Designing a minibinder against a PTS EIIA domain

How can a small protein grip a surface that mixes oily side chains with flexible, positively charged ones? That is the problem posed by this site on a PTS EIIA type-2 domain-containing protein from unclassified Acidobacteriota. Its helices and strands offer alanine, leucine and valine among polar residues, while a loop is rich in arginine and proline. Covering nonpolar groups is generally favorable, but stripping water from a charge is costly unless a partner replaces it.

Target sequence: MSSCSARQPPTRSASCTSGGTGATASSPRSSDRPPRGPNVRLNLLLAPANIFLDIPARTREEVLVYVAEQLERAGVVKRSMELVDLLLDRERLGATVVGEDTAIPHCKVPGLHGIVAAFARVSEPIQFGPEGETARLFFFVLSPEEQPAAHLQVLANIARLLRKPQVRQLFESAHDAEALAAGLVRAEAHA

Starting binder, 94 residues: DKELLKMMLDESGNFMFLMILHKKKMVDKNDLLNFIDNQVAFLDEEAKESDSEALKEIVKQLKEFAEAMKKDMDKAEKMLEKIIKDLEKLEAEQ

Nothing here comes from an experiment: the structures and the effects on binding are all computed. Each change is made in the binder, on the best design so far, and judged against it.

Problem. D10 lies in the binder's first helix and has no steady contact with the target. What follows from D10N?

Solution. The change is predicted to impair binding and is dropped. The binder can no longer be placed reliably. No lost contact explains this, though the negative charge may attract the basic target from a distance.

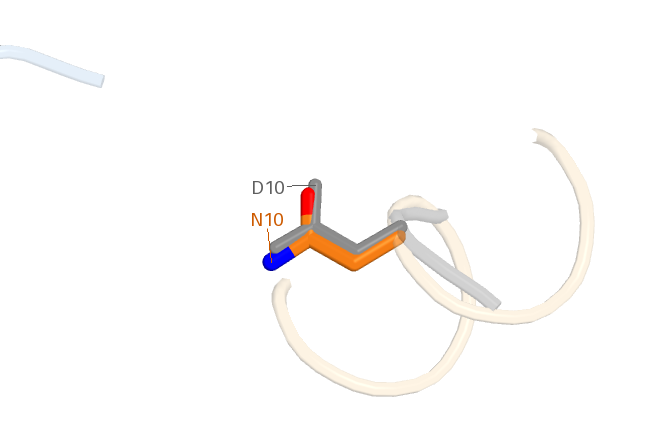
D10N, with the old side chain gray and the new one orange; target residues, blue in other close-ups, are too distant to appear. The close-ups each come from a single predicted structure, whose polar contacts are dashed; the text follows the consensus of the predictions, so the two can differ.

Problem. L32, in the binder's second helix, only grazes target L152. How does L32D fare?

Solution. It brings a large predicted loss, so leucine stays. No dependable bound arrangement emerges. A charge is probably costly beside the target's leucine, and L32 may also support the binder's own fold.

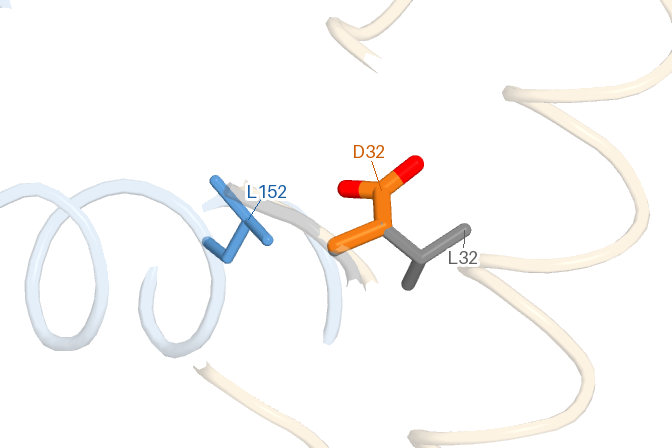
L32D beside target L152.

Problem. Binder N14, in the first helix, rests against target A156. What does N14H do?

Solution. Histidine is predicted to impair binding and is not kept. The docking becomes uncertain, perhaps because the ring fits poorly where a smaller amide meets the target helix.

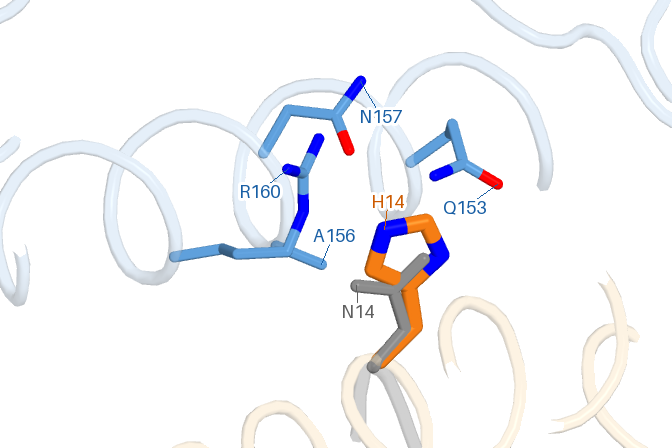
N14H with target Q153, A156, N157 and R160.

Problem. F42, in the binder's second helix, lies against target R36. What is the effect of F42Y?

Solution. This is a predicted gain, and F42Y is carried forward. Tyrosine keeps the contact with R36, although binder F17 loses its contact with target A156. The hydroxyl may suit the arginine's polar surroundings, but no new hydrogen bond appears to explain the gain.

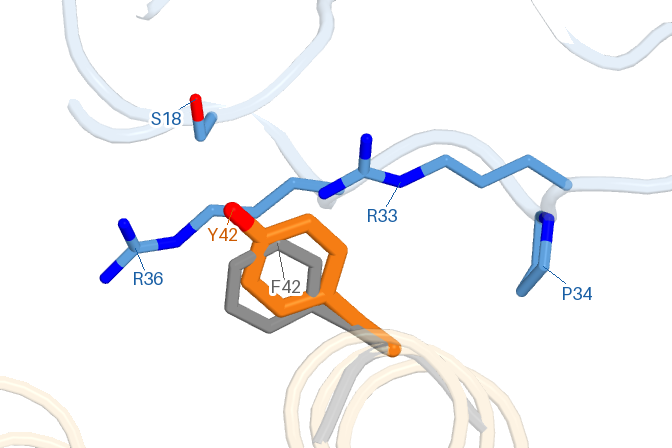
F42Y with target S18, R33, P34 and R36.

Problem. Binder E45, in the second helix, touches target P34. What happens when E45K reverses its charge?

Solution. A large predicted loss follows, and the change is discarded. The model cannot settle on a placement. Lysine plausibly meets repulsion from nearby target R33.

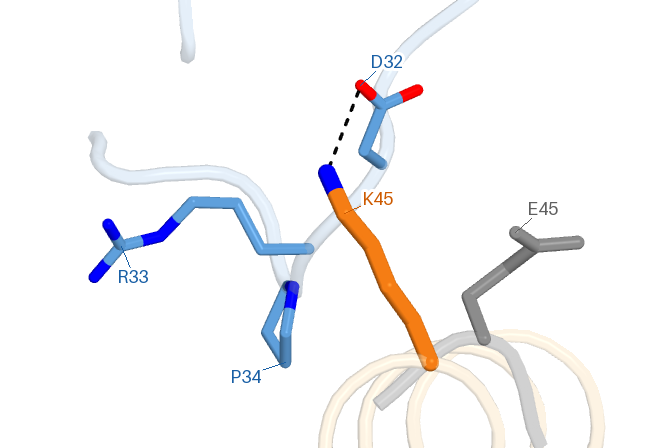
E45K with target D32, R33 and P34.

Problem. In the best design so far, K6 of the binder's first helix just brushes target H190. How does K6M compare?

Solution. It is predicted to impair binding, so lysine remains. Methionine finds no lasting partner on the target. The contacts explain little, though lysine may simply suit an exposed position better.

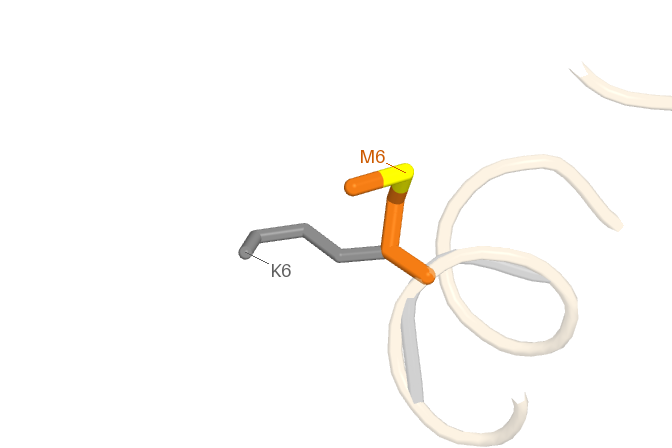
K6M, with no target residue near enough to be drawn.

Problem. With Y42 in place, binder D10 makes faint contact with target R160. What does D10N do in this setting?

Solution. The predicted loss is large, and aspartate is retained. The binder's position becomes doubtful. Asparagine has nearly the same shape, which points to lost charge attraction as the likely cause.

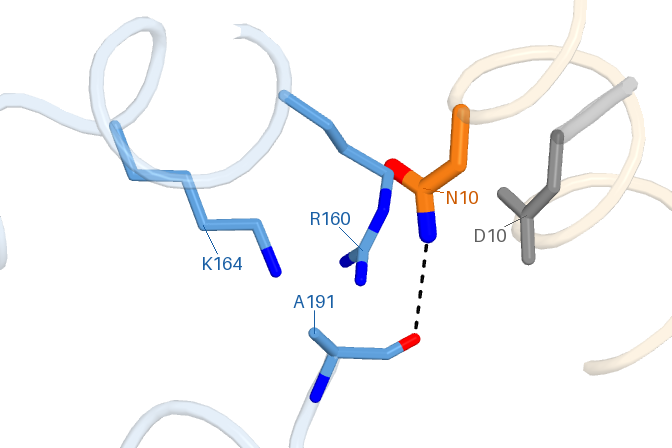
D10N with target R160, K164 and A191.

Problem. E46, in the binder's second helix, forms a salt bridge with target R33. What comes of E46A?

Solution. Alanine is predicted to impair binding and is set aside. It has no consistent contact with the target. Although it favors helices, that apparently cannot make up for the missing charge pair.

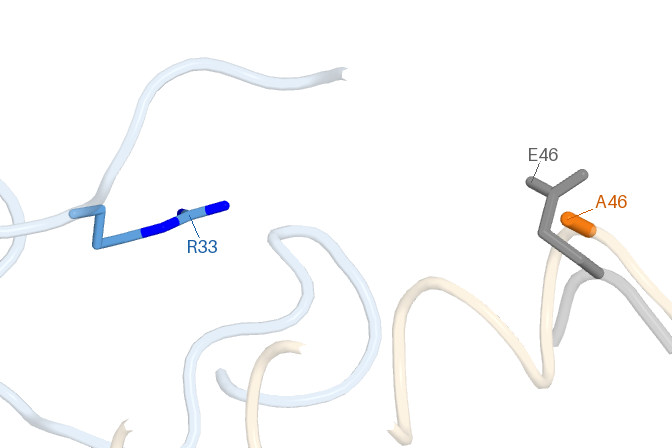
E46A beside target R33.

Problem. Binder N14 still sits against target A156. How does the similarly sized side chain of N14D fare?

Solution. It gives a large predicted loss and is dropped. No trustworthy complex is found. A carboxylate pressed against alanine probably gives up water without gaining a partner, despite the arginines in the area.

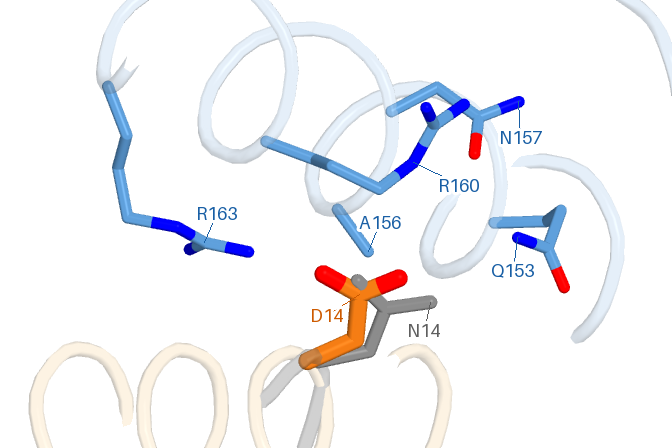
N14D with target Q153, A156, N157, R160 and R163.

Problem. E46W puts a broad ring in place of the binder glutamate paired with target R33. What is the result?

Solution. The change is predicted to impair binding severely, so E46 stays. Tryptophan makes no stable contact, the binder shifts, and its Y42 leaves target R36. Both replacements at position 46 remove the salt bridge, and the added bulk may explain why this one costs more.

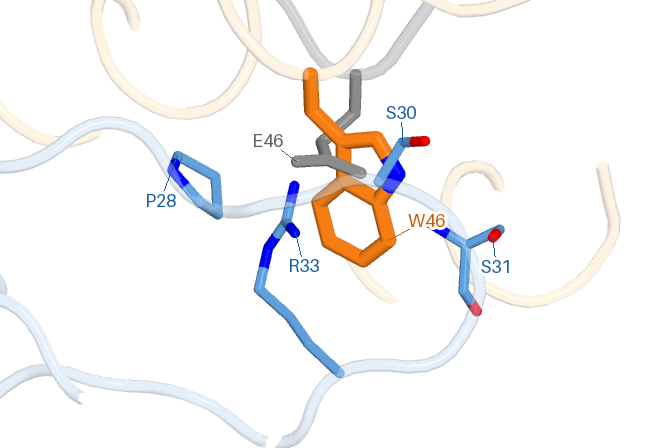
E46W with target P28, S30, S31 and R33.

Problem. F35, in the binder's second helix, lies across target A149, L152 and Q153. What follows from F35V?

Solution. The predicted loss is large, and phenylalanine is kept. The bound position is no longer well defined. Valine is probably too short to cover this patch, and it also suits a helix less well.

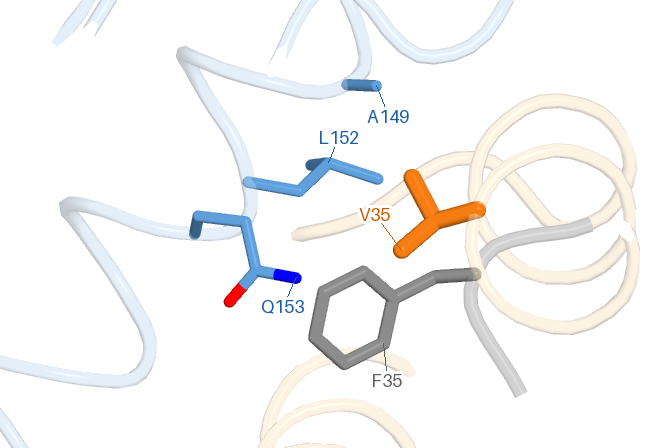
F35V with target A149, L152 and Q153.

Problem. Binder D31, in the second helix, makes a salt bridge with target K108. How does D31Q compare?

Solution. Glutamine is predicted to impair binding greatly and is rejected. The model is unsure where the binder sits. A neutral amide cannot reproduce the charge pair, and its extra length may also fit poorly.

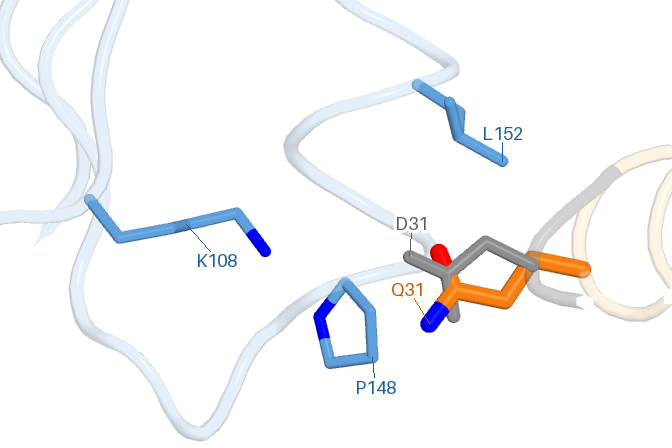
D31Q with target K108, P148 and L152.

Problem. V27, in the loop between the binder's first two helices, contacts target L152. What does V27L do?

Solution. It causes a large predicted loss, leaving valine in place. No convincing placement results. Since both residues are hydrophobic, the likely issue is shape: leucine is longer and branches farther from the backbone.

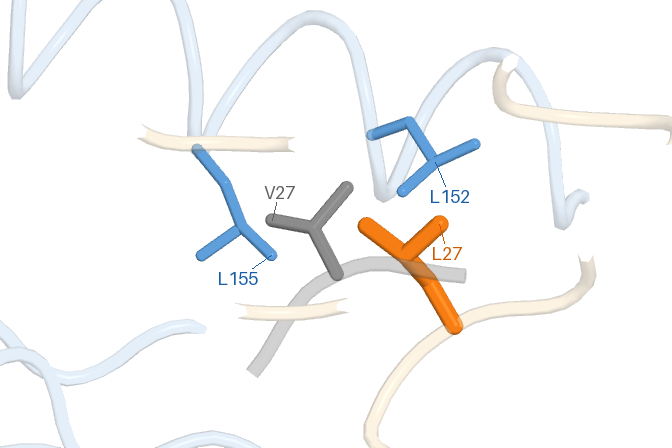
V27L with target L152 and L155.

Problem. Binder E45 still meets target P34. What is the effect of E45Y?

Solution. Tyrosine is predicted to improve binding, making F42Y/E45Y the best design so far. The new side chain lies against both R33 and P34 of the target, probably because a flat ring suits arginine and proline. Negative charge thus seems dispensable here, suggesting that E45K suffers from what lysine adds.

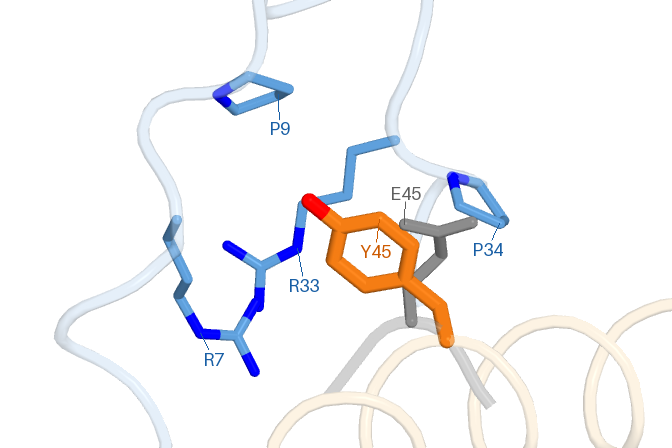
E45Y with target R7, P9, R33 and P34.

Problem. With both tyrosines present, binder N14 remains against target A156. How does N14D fare now?

Solution. Again there is a large predicted loss, and N14 is retained. The binder moves, leaving the aspartate only skimming target L152. The salt bridges from binder D31 to target K108 and from binder E46 to target R33 both disappear. A poorly accommodated charge seems able to disturb distant parts of the interface.

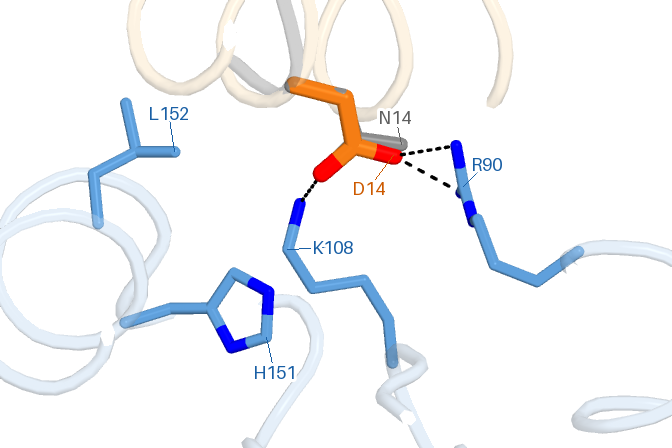
N14D with target R90, K108, H151 and L152.

Problem. Binder D10 lightly touches target R160 in the F42Y/E45Y design. What happens with D10N here?

Solution. It is predicted to impair binding sharply and is discarded. Asparagine makes only glancing contact with target R160 and A191, and binder D31 comes away from target P148. Losses in all three backgrounds suggest that this charge matters more than its sparse contacts imply.

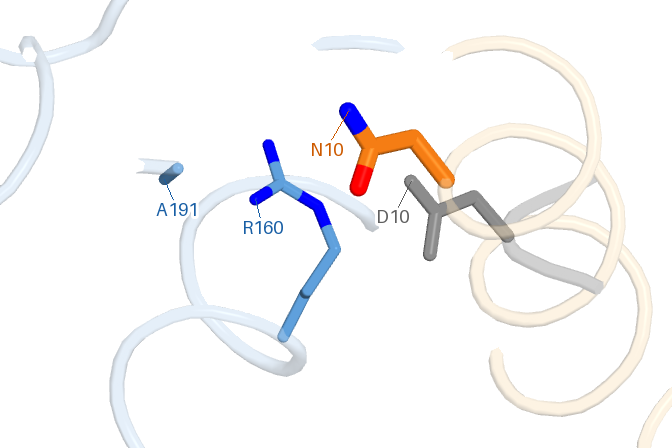
D10N with target R160 and A191.

Problem. A41, in the binder's second helix, sits against target P34. What comes of A41Y?

Solution. The result is a predicted loss, so alanine stays. Tyrosine still reaches P34, but the binder changes position. There may be too little room for a ring without displacing the helix.

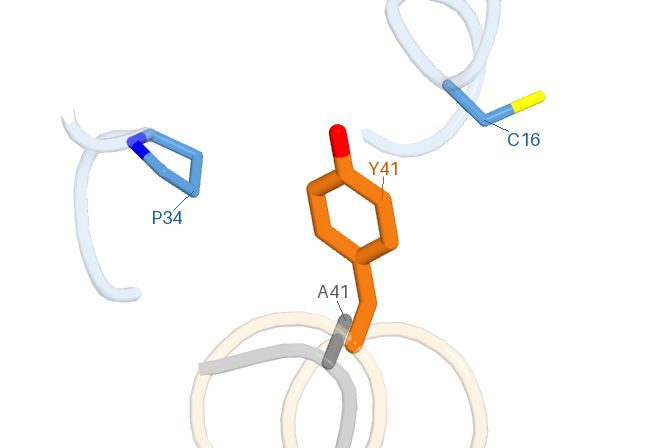
A41Y with target C16 and P34.

Problem. Q39, in the binder's second helix, has marginal contact with target G37 and Q153. What does Q39K do?

Solution. Lysine is predicted to improve binding and is kept. It donates a hydrogen bond to target Q153. Its longer reach probably turns a loose approach into a defined interaction.

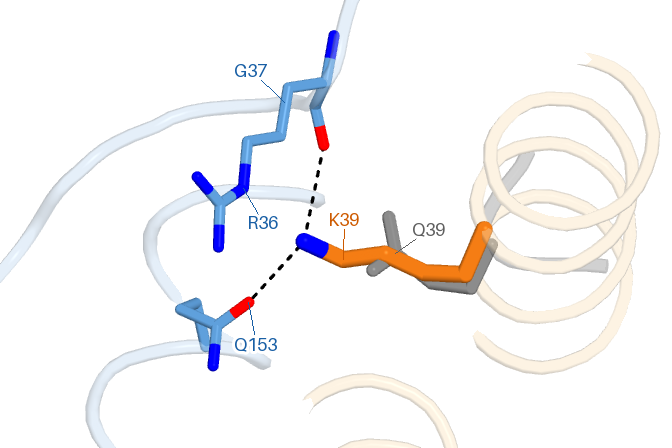
Q39K with target R36, G37 and Q153.

The best design overall is Q39K/F42Y/E45Y, a large predicted gain over the start, with a confidently modelled interface.

Final sequence: DKELLKMMLDESGNFMFLMILHKKKMVDKNDLLNFIDNKVAYLDYEAKESDSEALKEIVKQLKEFAEAMKKDMDKAEKMLEKIIKDLEKLEAEQ

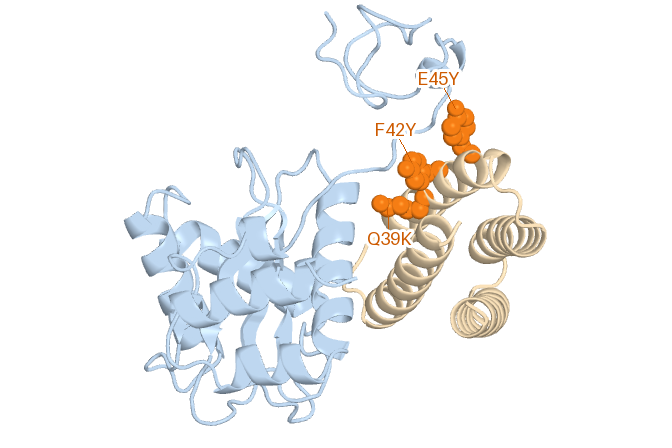
The whole final complex, with the target pale blue, the binder pale orange and the side chains of Q39K/F42Y/E45Y as orange spheres.

The predictions favor a closely fitted nonpolar center. Binder F17, L18, L21, V27 and F35 cover the target helix from A149 to A159. Beside them, binder M26 nestles among target R90, T96, V98 and H106, while the backbone of binder K25 and M26 forms hydrogen bonds to R90 and H106. Of these binder positions only 27 and 35 are varied, and they favor compact valine and broad phenylalanine, respectively. Neutral asparagine is preferred at binder position 14, against target A156, and leucine at 32.

Along the target's arginine and proline loop, the predictions favor tyrosines at binder positions 42 and 45, a small residue at 41, and glutamate at 46 to pair with target R33. In the final complex, Y42 meets target P35 and R36, and Y45 adds a hydrogen bond to the backbone of target R29. Aspartate is favored at binder positions 10 and 31, although D31 ends up against target P148 without its earlier salt bridge. Lysine suits binder position 39, where target Q153 offers a partner, and is preferred to methionine at 6.

The predictions argue against neutralizing the binder's acids at 10, 31 and 46, adding acids at 14 or 32, placing lysine at 45, enlarging 14, 27 or 41, and shrinking 35. Even on this basic surface, the favored charge depends on each side chain's immediate neighbors.